The target is a YopX protein domain-containing protein from Bacillota.

Target sequence: MKHTFIFLPGTWNVNGKYYDINGNETLVQGESVIIHSDNLWLNKGYMKLLGDEPIEIRNQYEIIPFQQDFTTWESFNPSIGRLTGRFMVVDDTIISLCVSEDGNYSGSECMIKVSDMLYKSRGFAFKDNEKLSSWSVELTKAN

Starting binder sequence: MSRMTQTIDVPADPTEAHLRRAAEVVAGMPGSFFGAAPVTVEVRDGNREAAEELLRLMREQRE

Folding the sequences together gives this model.
């Protein structure tokens, strides 16, 4: 399966829902800009959780281009510590799996290609065998 | 190895509950294309105290 999100430069709008540990729903709106340069791919964007107390997260993700069907990543977050993971392409789906260094945090996300202009993403996170969150978003290519 | 950086925008005058919610949300999405680390906290209107409190709450969650 040929992929467009991440694998080609472009801008994607993000819209969907985030669910907390209690199942409370928050609307999510955002943007992801994919840029390709010198053996490095960038995903720059933002995500805003809407509502009475909005939260905006801006991100920059430096991606080592996939070796065939996967790549690896790592991060550090004050809430979780060091997190390592993989992105894997399986047919129409890009899959992310991750685990924290101490093993207490894990998560997964699937980004399913619907068309060259549309992906559906589903994901979740766990800590100590307890759900932290889940989300369901659509990525639509901007004109 | 791929690296991520993330910036969290804090409202100009957040409540403690707002900051705890922000810390909780960030911890819940670090492995997605929309989450990331390392985390840098930026503040609107220069509210450095709110940014420092958010970082403290994030570290508290780890424990």
């Amino acid at each position: 399966m040929k992929h467009t999100f991440i694998f080609l430069p472009g801008t994607w709008n993000v819209n969907g829902k985030y669910y907390d540990i209690n199942g409370n729903e928050t609307l999510v709106q955002g943007e992801s800009v994919i840029i390709h340069s010198d053996n490095l791919w960038l995903n720059k964007g933002y995500m805003k959780l809407l509502g009475d107390e909005p939260i905006e997260i801006r991100n920059q993700y430096e991606i080592i281009p996939f070796q065939q069907d996967f790549t690896t990543w790592e991060s550090f977050n004050p809430s979780i510590g060091r997190l390592t993971g993989r992105f894997m392409v399986v047919d129409d789906t890009i899959i992310s799996l991750c685990v924290s260094e101490d093993g207490n945090y894990s998560g997964s996300e699937c980004m399913i290609k619907v068309s060259d202009m549309l992906y559906k993403s589903r994901g979740f996170a766990f800590k100590d065998n307890e759900k932290l969150s889940s989300w369901s978003v659509e990525l639509t290519k901007a004109n | 190895m791929s690296r991520m950086t993330q910036t969290i925008d804090v409202p100009a005058d957040p409540t403690e509950a707002h900051l705890r919610r922000a810390a909780e949300v960030v911890a819940g999405m670090p492995g997605s294309f929309f989450g990331a680390a390392p985390v840098t906290v930026e503040v609107r209107d220069g509210n450095r105290e709110a940014a420092e409190e958010l970082l403290r709450l994030m570290r508290e969650q780890r424990e």

No experiment stands behind these structures or binding outcomes; all are computed predictions.

## Mutant 1: A23I+F33Y+F34N+V39L

In the computational screen, A23I+F33Y+F34N+V39L is predicted to weaken binding relative to the starting design, which serves as the baseline. Binder F33 and F34 are loop residues lying against largely hydrophobic patches, including target F5, Y61 and F87 for the first and target V14 and M47 for the second. Making them more polar may spoil that fit, but the mutant cannot be placed reliably on the target, so the cause is uncertain. The baseline stands.

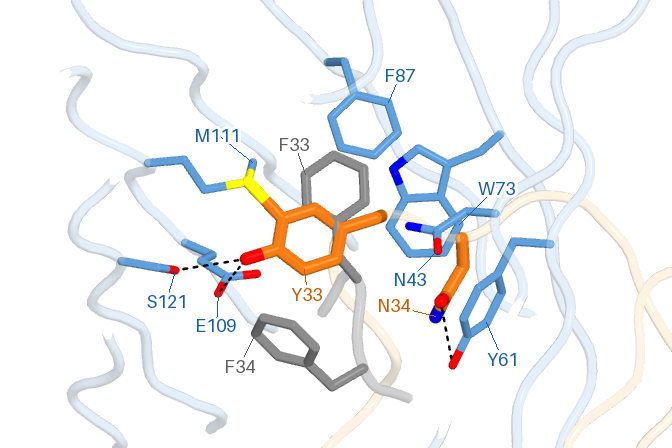
F33Y and F34N near target Y61, F87 and E109, with old side chains in gray, new ones in orange and target residues in blue. Here and below, any dashes link polar atoms that lie close in one sampled model; the description keeps to bonds found in a majority of the models.

## Mutant 2: I8Y+E42D

The prediction for I8Y+E42D is a neutral change. On the binder's first strand, Y8 reaches target I55, while D42 on the second gains a salt bridge to target R58. However, binder D9 loses its backbone hydrogen bond to target E56. Gains and losses may cancel, and neither mutation is kept.

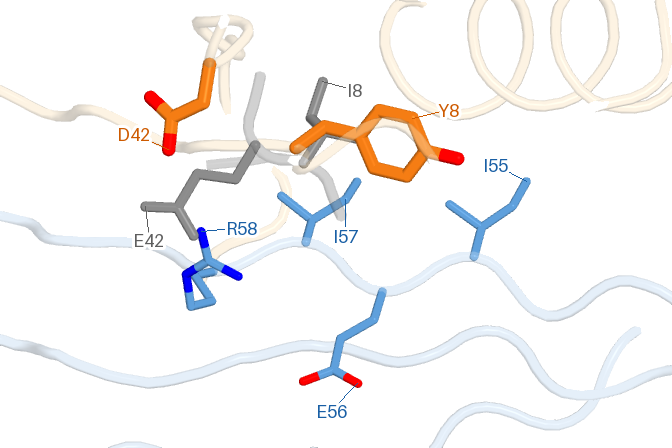
I8Y and E42D with target I55, E56, I57 and R58.

## Mutant 3: R21Q+E24I

With R21Q+E24I, predicted binding holds. Both mutations remove charges from the binder's first helix, where R21 rests on target I55 and E24 grazes target Y18. The mutant's placement is too uncertain to show what replaces these contacts, and the baseline is unchanged.

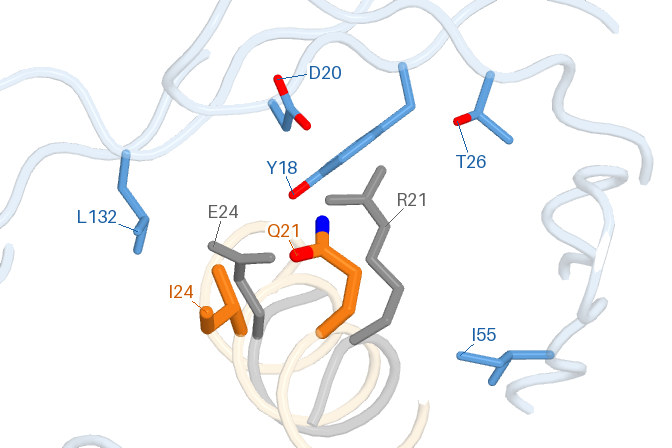
R21Q and E24I with target Y18, D20 and I55.

## Mutant 4: P30A

Consider P30A, which is predicted to help binding. At the end of the first helix, proline packs against target I80, L83 and Y105, whereas alanine only brushes them. Neighboring binder G31, however, gains a backbone hydrogen bond to target Y105. Removing the rigid proline ring plausibly lets the backbone settle into a better position. This mutant becomes the baseline.

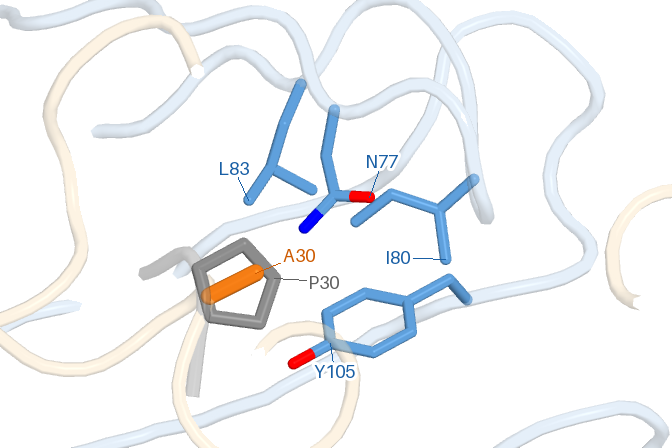
P30A with target N77, I80, L83 and Y105.

## Mutant 5: T5L+A27F+R44Q

Assessed against the target, T5L+A27F+R44Q shows a loss in predicted affinity. In the first helix, F27 adds packing around target I80 and Y105 but lacks alanine's backbone hydrogen bond to the latter. On the first strand, L5 loses the backbone pairing with target Q60. These losses may outweigh any relief from removing the positive charge of binder R44 near target R58. All three mutations are discarded.

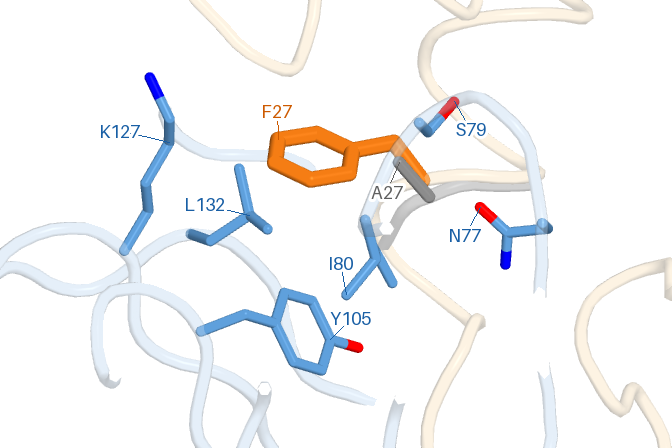
A27F with target S79, I80, Y105, K127 and L132.

## Mutant 6: D9E+F34Y+A37G

In the screen, D9E+F34Y+A37G is predicted to strengthen binding. Binder Y34 retains packing on target V14 and L139 and adds hydrogen bonds to target E109 and S121, suggesting a site suited to a ring with a polar tip. Binder E9 keeps the backbone pairing with target E56, while G37 gives up alanine's contact with target Y61. No single contribution is isolated, and all three enter the baseline.

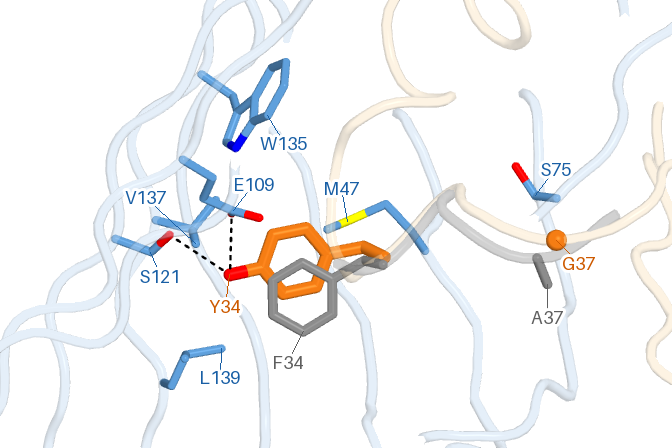
F34Y and A37G with target M47, S75, E109 and S121.

## Mutant 7: M4Q+Q6Y+G28A

For M4Q+Q6Y+G28A, the computed result is a setback. On the first strand, M4 lies against target Y61 and E62, and Q6 against target I57 and N59; neither replacement maintains a contact. In the helix, A28 adds packing on target Y18 and L132, apparently too little to make up for the strand's losses. The baseline stays.

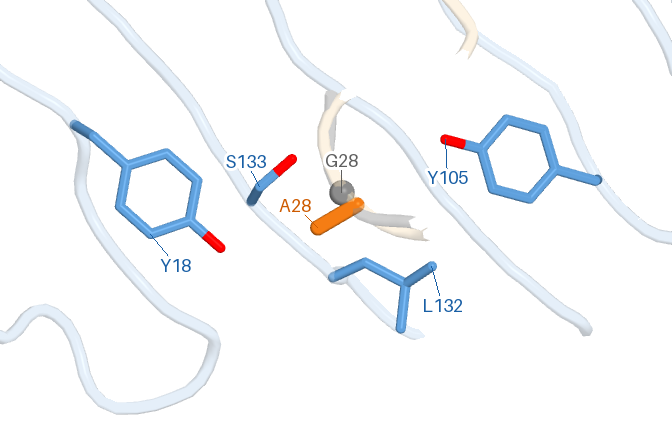
G28A with target Y18, Y105, L132 and S133.

## Mutant 8: S2N+I8V+E49A

Modelled binding with S2N+I8V+E49A stays about level. Binder N2 picks up contact with target E62, V8 skims target I55 and E56 just as isoleucine does, and position 49 in the second helix remains out of contact. Elsewhere, binder A36 loses a backbone hydrogen bond to target N59. These modest changes fit the outcome, and the mutant is set aside.

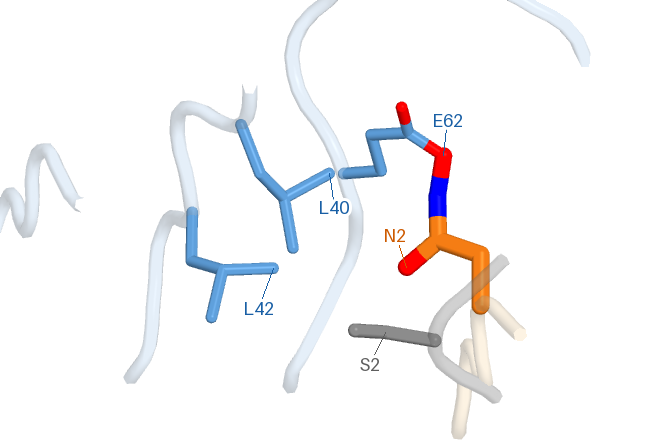
S2N with target L40, L42 and E62.

## Mutant 9: M4F+P38D+R59E+Q61R

Take M4F+P38D+R59E+Q61R, which is expected to help binding. Binder F4 nestles among target Y61, I63, W73 and F87, a largely aromatic cluster that suits a phenyl ring, and adjacent R3 gains backbone pairing with target E62. On the second strand, D38 hydrogen-bonds to the backbone of target F76. In the second helix, position 59 stays marginal, and R61 loses glutamine's hydrogen bond to target S79. The strand contacts offer a plausible explanation, though the credit is shared. All four are carried forward.

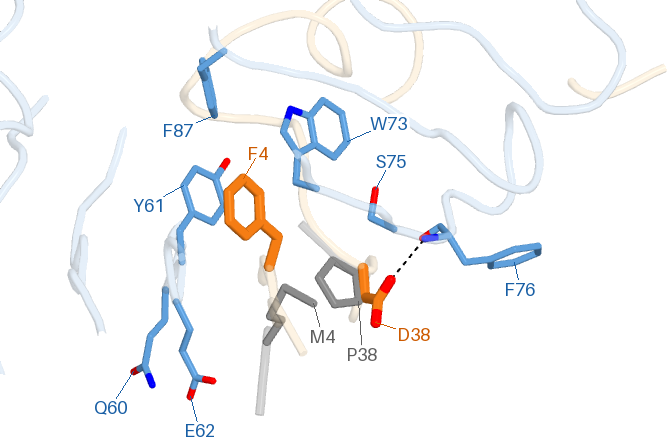
M4F and P38D with target Y61, W73, S75, F76 and F87.

## Mutant 10: T5D+V25M+A27W

Mutant T5D+V25M+A27W shows a large loss in computed affinity. In the baseline, T5 pairs with target Q60, V25 sits against target L49 and I55, and the A27 backbone bonds to target Y105. No trustworthy structure shows which contact fails. As in mutant 5, replacing T5 while enlarging A27 fares poorly, so either may be responsible. None is retained.

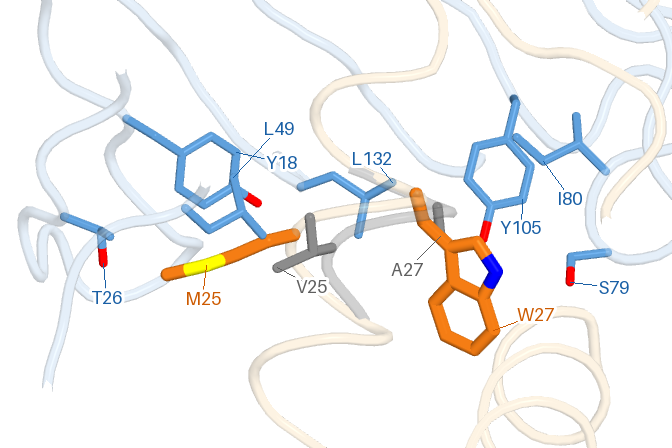
A27W and V25M with target Y18, L49, I80 and Y105.

## Mutant 11: E9T+E49A

The screen predicts that E9T+E49A strengthens binding. Binder T9 preserves the backbone pairing with target E56 while removing a negative charge beside that glutamate. The price is the loss of salt bridges from binder E9 and E42 to target R58. Because position 49 makes no lasting contact, and E49A also appears in neutral mutant 8, relief of repulsion is the likelier explanation. Both mutations join the baseline.

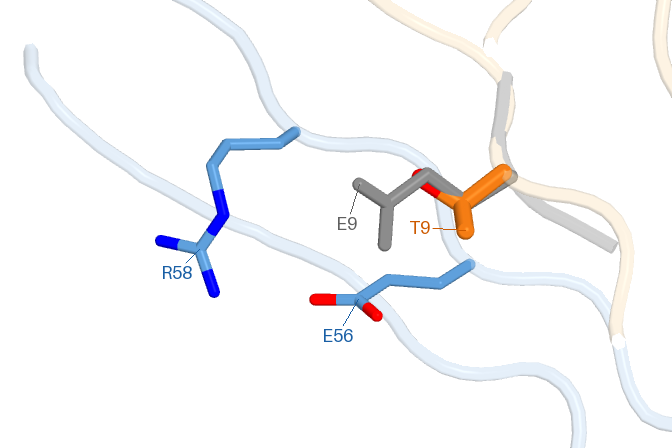
E9T with target E56 and R58.

## Mutant 12: H18L

The predicted verdict on H18L is neutral. In the first helix, histidine hydrogen-bonds to the backbone of target E53 and P54. Leucine cannot, and instead leans on target E53 and I55. Packing seems to substitute about evenly for polar contacts here, and the baseline keeps H18.

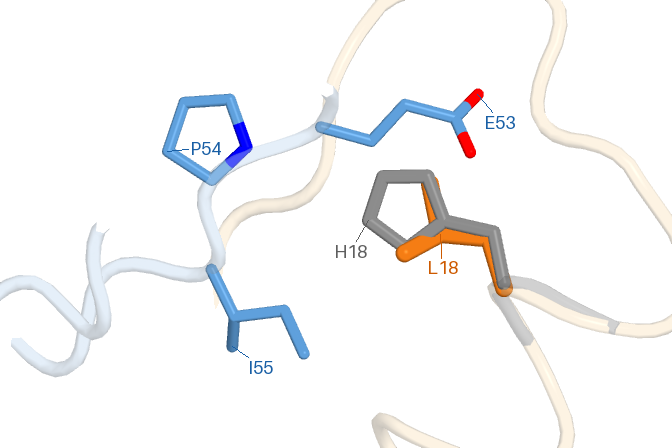
H18L with target E53, P54 and I55.

## Mutant 13: I8V+S32A

With I8V+S32A, predicted binding worsens sharply. The shorter V8 loses packing on target I57, while A32 in the binder's loop touches target W135 just as serine does. Farther away, binder F4 loses contact with target F87, and binder Y34 loses a hydrogen bond to the target's own S32. Tolerance of I8V in mutant 8 casts suspicion on S32A, but the local contacts do not explain so large a drop. The baseline is retained.

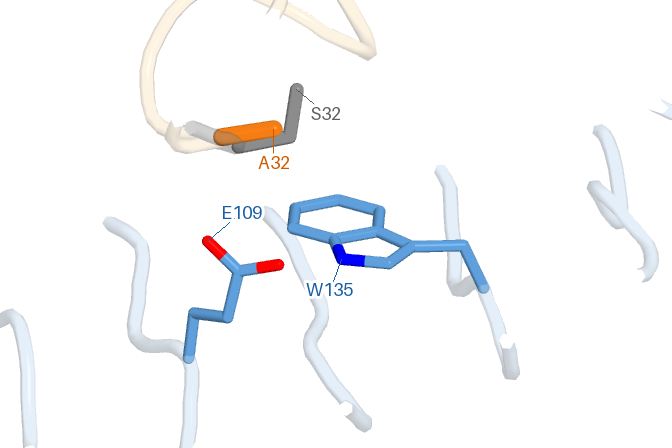
Binder mutation S32A with target E109 and W135.

## Mutant 14: H18Q+S32P+R61F

Now consider H18Q+S32P+R61F, which is predicted to hurt binding greatly. Binder P32 adds contacts around target S96, C98 and E109, and F61 packs against target S79, K127 and L132. Yet Q18 exchanges histidine's bonds to the target backbone for a bond to target E53, and binder F4 loses target I63 and F87. Proline may distort the loop; together with mutant 13, this hints that position 32 prefers serine. The mutant is dropped.

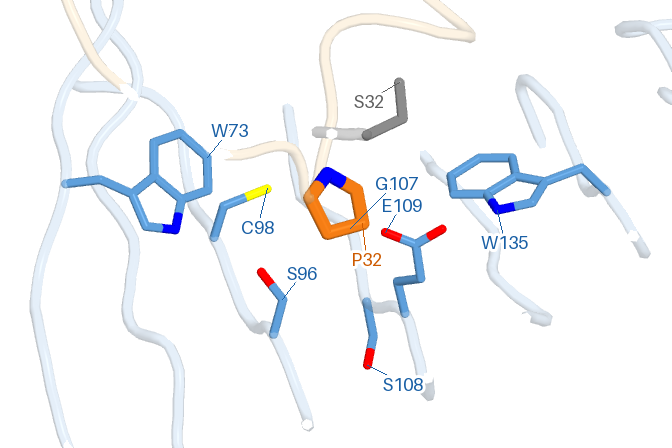
Binder mutation S32P with target S96, C98, E109 and W135, the old binder being laid onto the new pose.

## Mutant 15: F4Y+G31Y

Evaluated against the target, F4Y+G31Y gives a steep fall in predicted affinity. Binder Y4 hydrogen-bonds to target E62 but leaves target I63, W73 and F87, perhaps because its hydroxyl fits that cluster poorly. In the loop, Y31 makes extensive contact around target S96, E109 and W135, yet loses glycine's backbone bond to target Y105. Added contacts need not compensate for displaced ones. Neither mutation is kept.

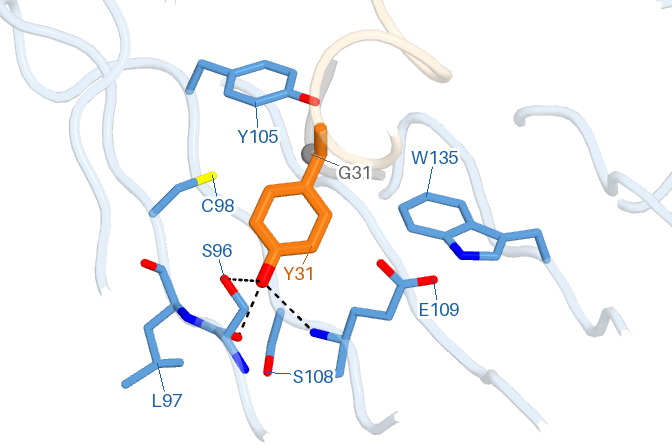
G31Y with target S96, C98, Y105, E109 and W135.

## Mutant 16: S2N+I8V+F33W

In the calculations, S2N+I8V+F33W is predicted to strengthen binding. Binder W33 keeps phenylalanine's packing on target F5, I6, N43, Y61 and F87, and adds hydrogen bonds to target S32 and N43. An indole, with its NH group, suits such a partly polar pocket. Binder N2 gains a hydrogen bond to target T71, while V8 loosens contact with target I57. Since S2N and I8V appear in neutral mutant 8, F33W is the likeliest contributor, although that comparison involves an earlier baseline. All three are adopted.

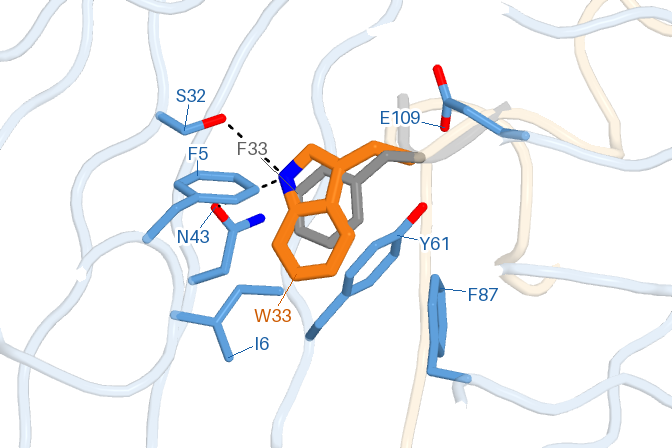
F33W with target F5, I6, S32, N43, Y61 and F87.

## Mutant 17: R3D+A36M

For R3D+A36M, the prediction is a setback. Binder D3 puts a negative charge beside target E62 and loses the backbone pairing with it, while neighboring N2 loses its hydrogen bonds to target I64, T71 and T72. Repulsion may be peeling away the start of the strand. In the loop, M36 adds packing on target Y61 and F87 but trades backbone bonds to target Y61 and S75 for one to target N59, so it may also contribute. The baseline stands.

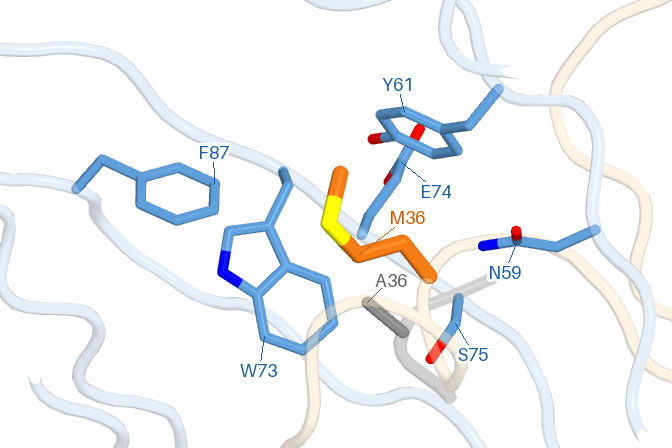
A36M with target N59, Y61, W73, S75 and F87.

## What the predictions favor

The best design is mutant 16, which accumulates S2N+M4F+I8V+D9T+P30A+F33W+F34Y+A37G+P38D+E49A+R59E+Q61R. It is predicted to bind far better than the starting design, and its interface is modelled with confidence.

Final binder sequence: MNRFTQTVTVPADPTEAHLRRAAEVVAGMAGSWYGAGDVTVEVRDGNRAAAEELLRLMEERRE

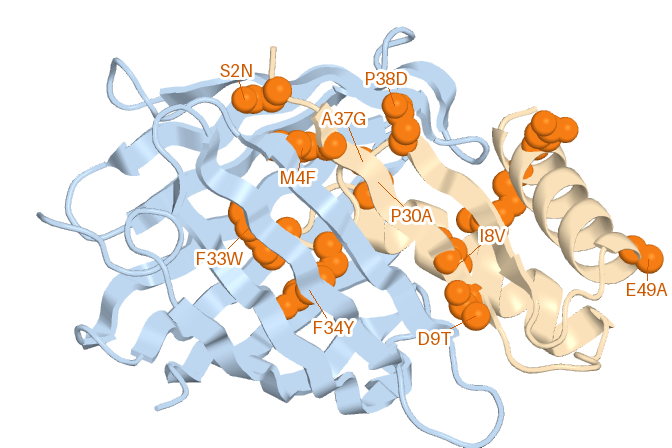
The whole final complex, with the target in pale blue, the binder in pale orange and side chains that differ from the start as orange spheres.

Most mutations are tested in groups, so preferences at single positions are largely inferences. The predictions favor a binder strand whose positions 3, 5, 7 and 9 pair with the backbone of target E62, Q60, R58 and E56. Phenylalanine at position 4 suits the neighboring aromatic cluster, whereas glutamine and tyrosine appear only in poorer mutants. Threonine is favored at 5, and acidic residues at 3 and 9 are best avoided because they face target glutamates.

The other main anchor is the end of the binder's first helix and the loop that follows. Here the predictions favor small residues at 27, 30 and 31, whose backbones bond to target Y105, then serine at 32, and aromatic rings able to hydrogen-bond at 33 and 34, namely tryptophan and tyrosine. They disfavor designs that put bulky rings at 27 or 31, replace binder S32 with alanine or proline, or gain side-chain packing at the cost of the backbone bonds to target Y105.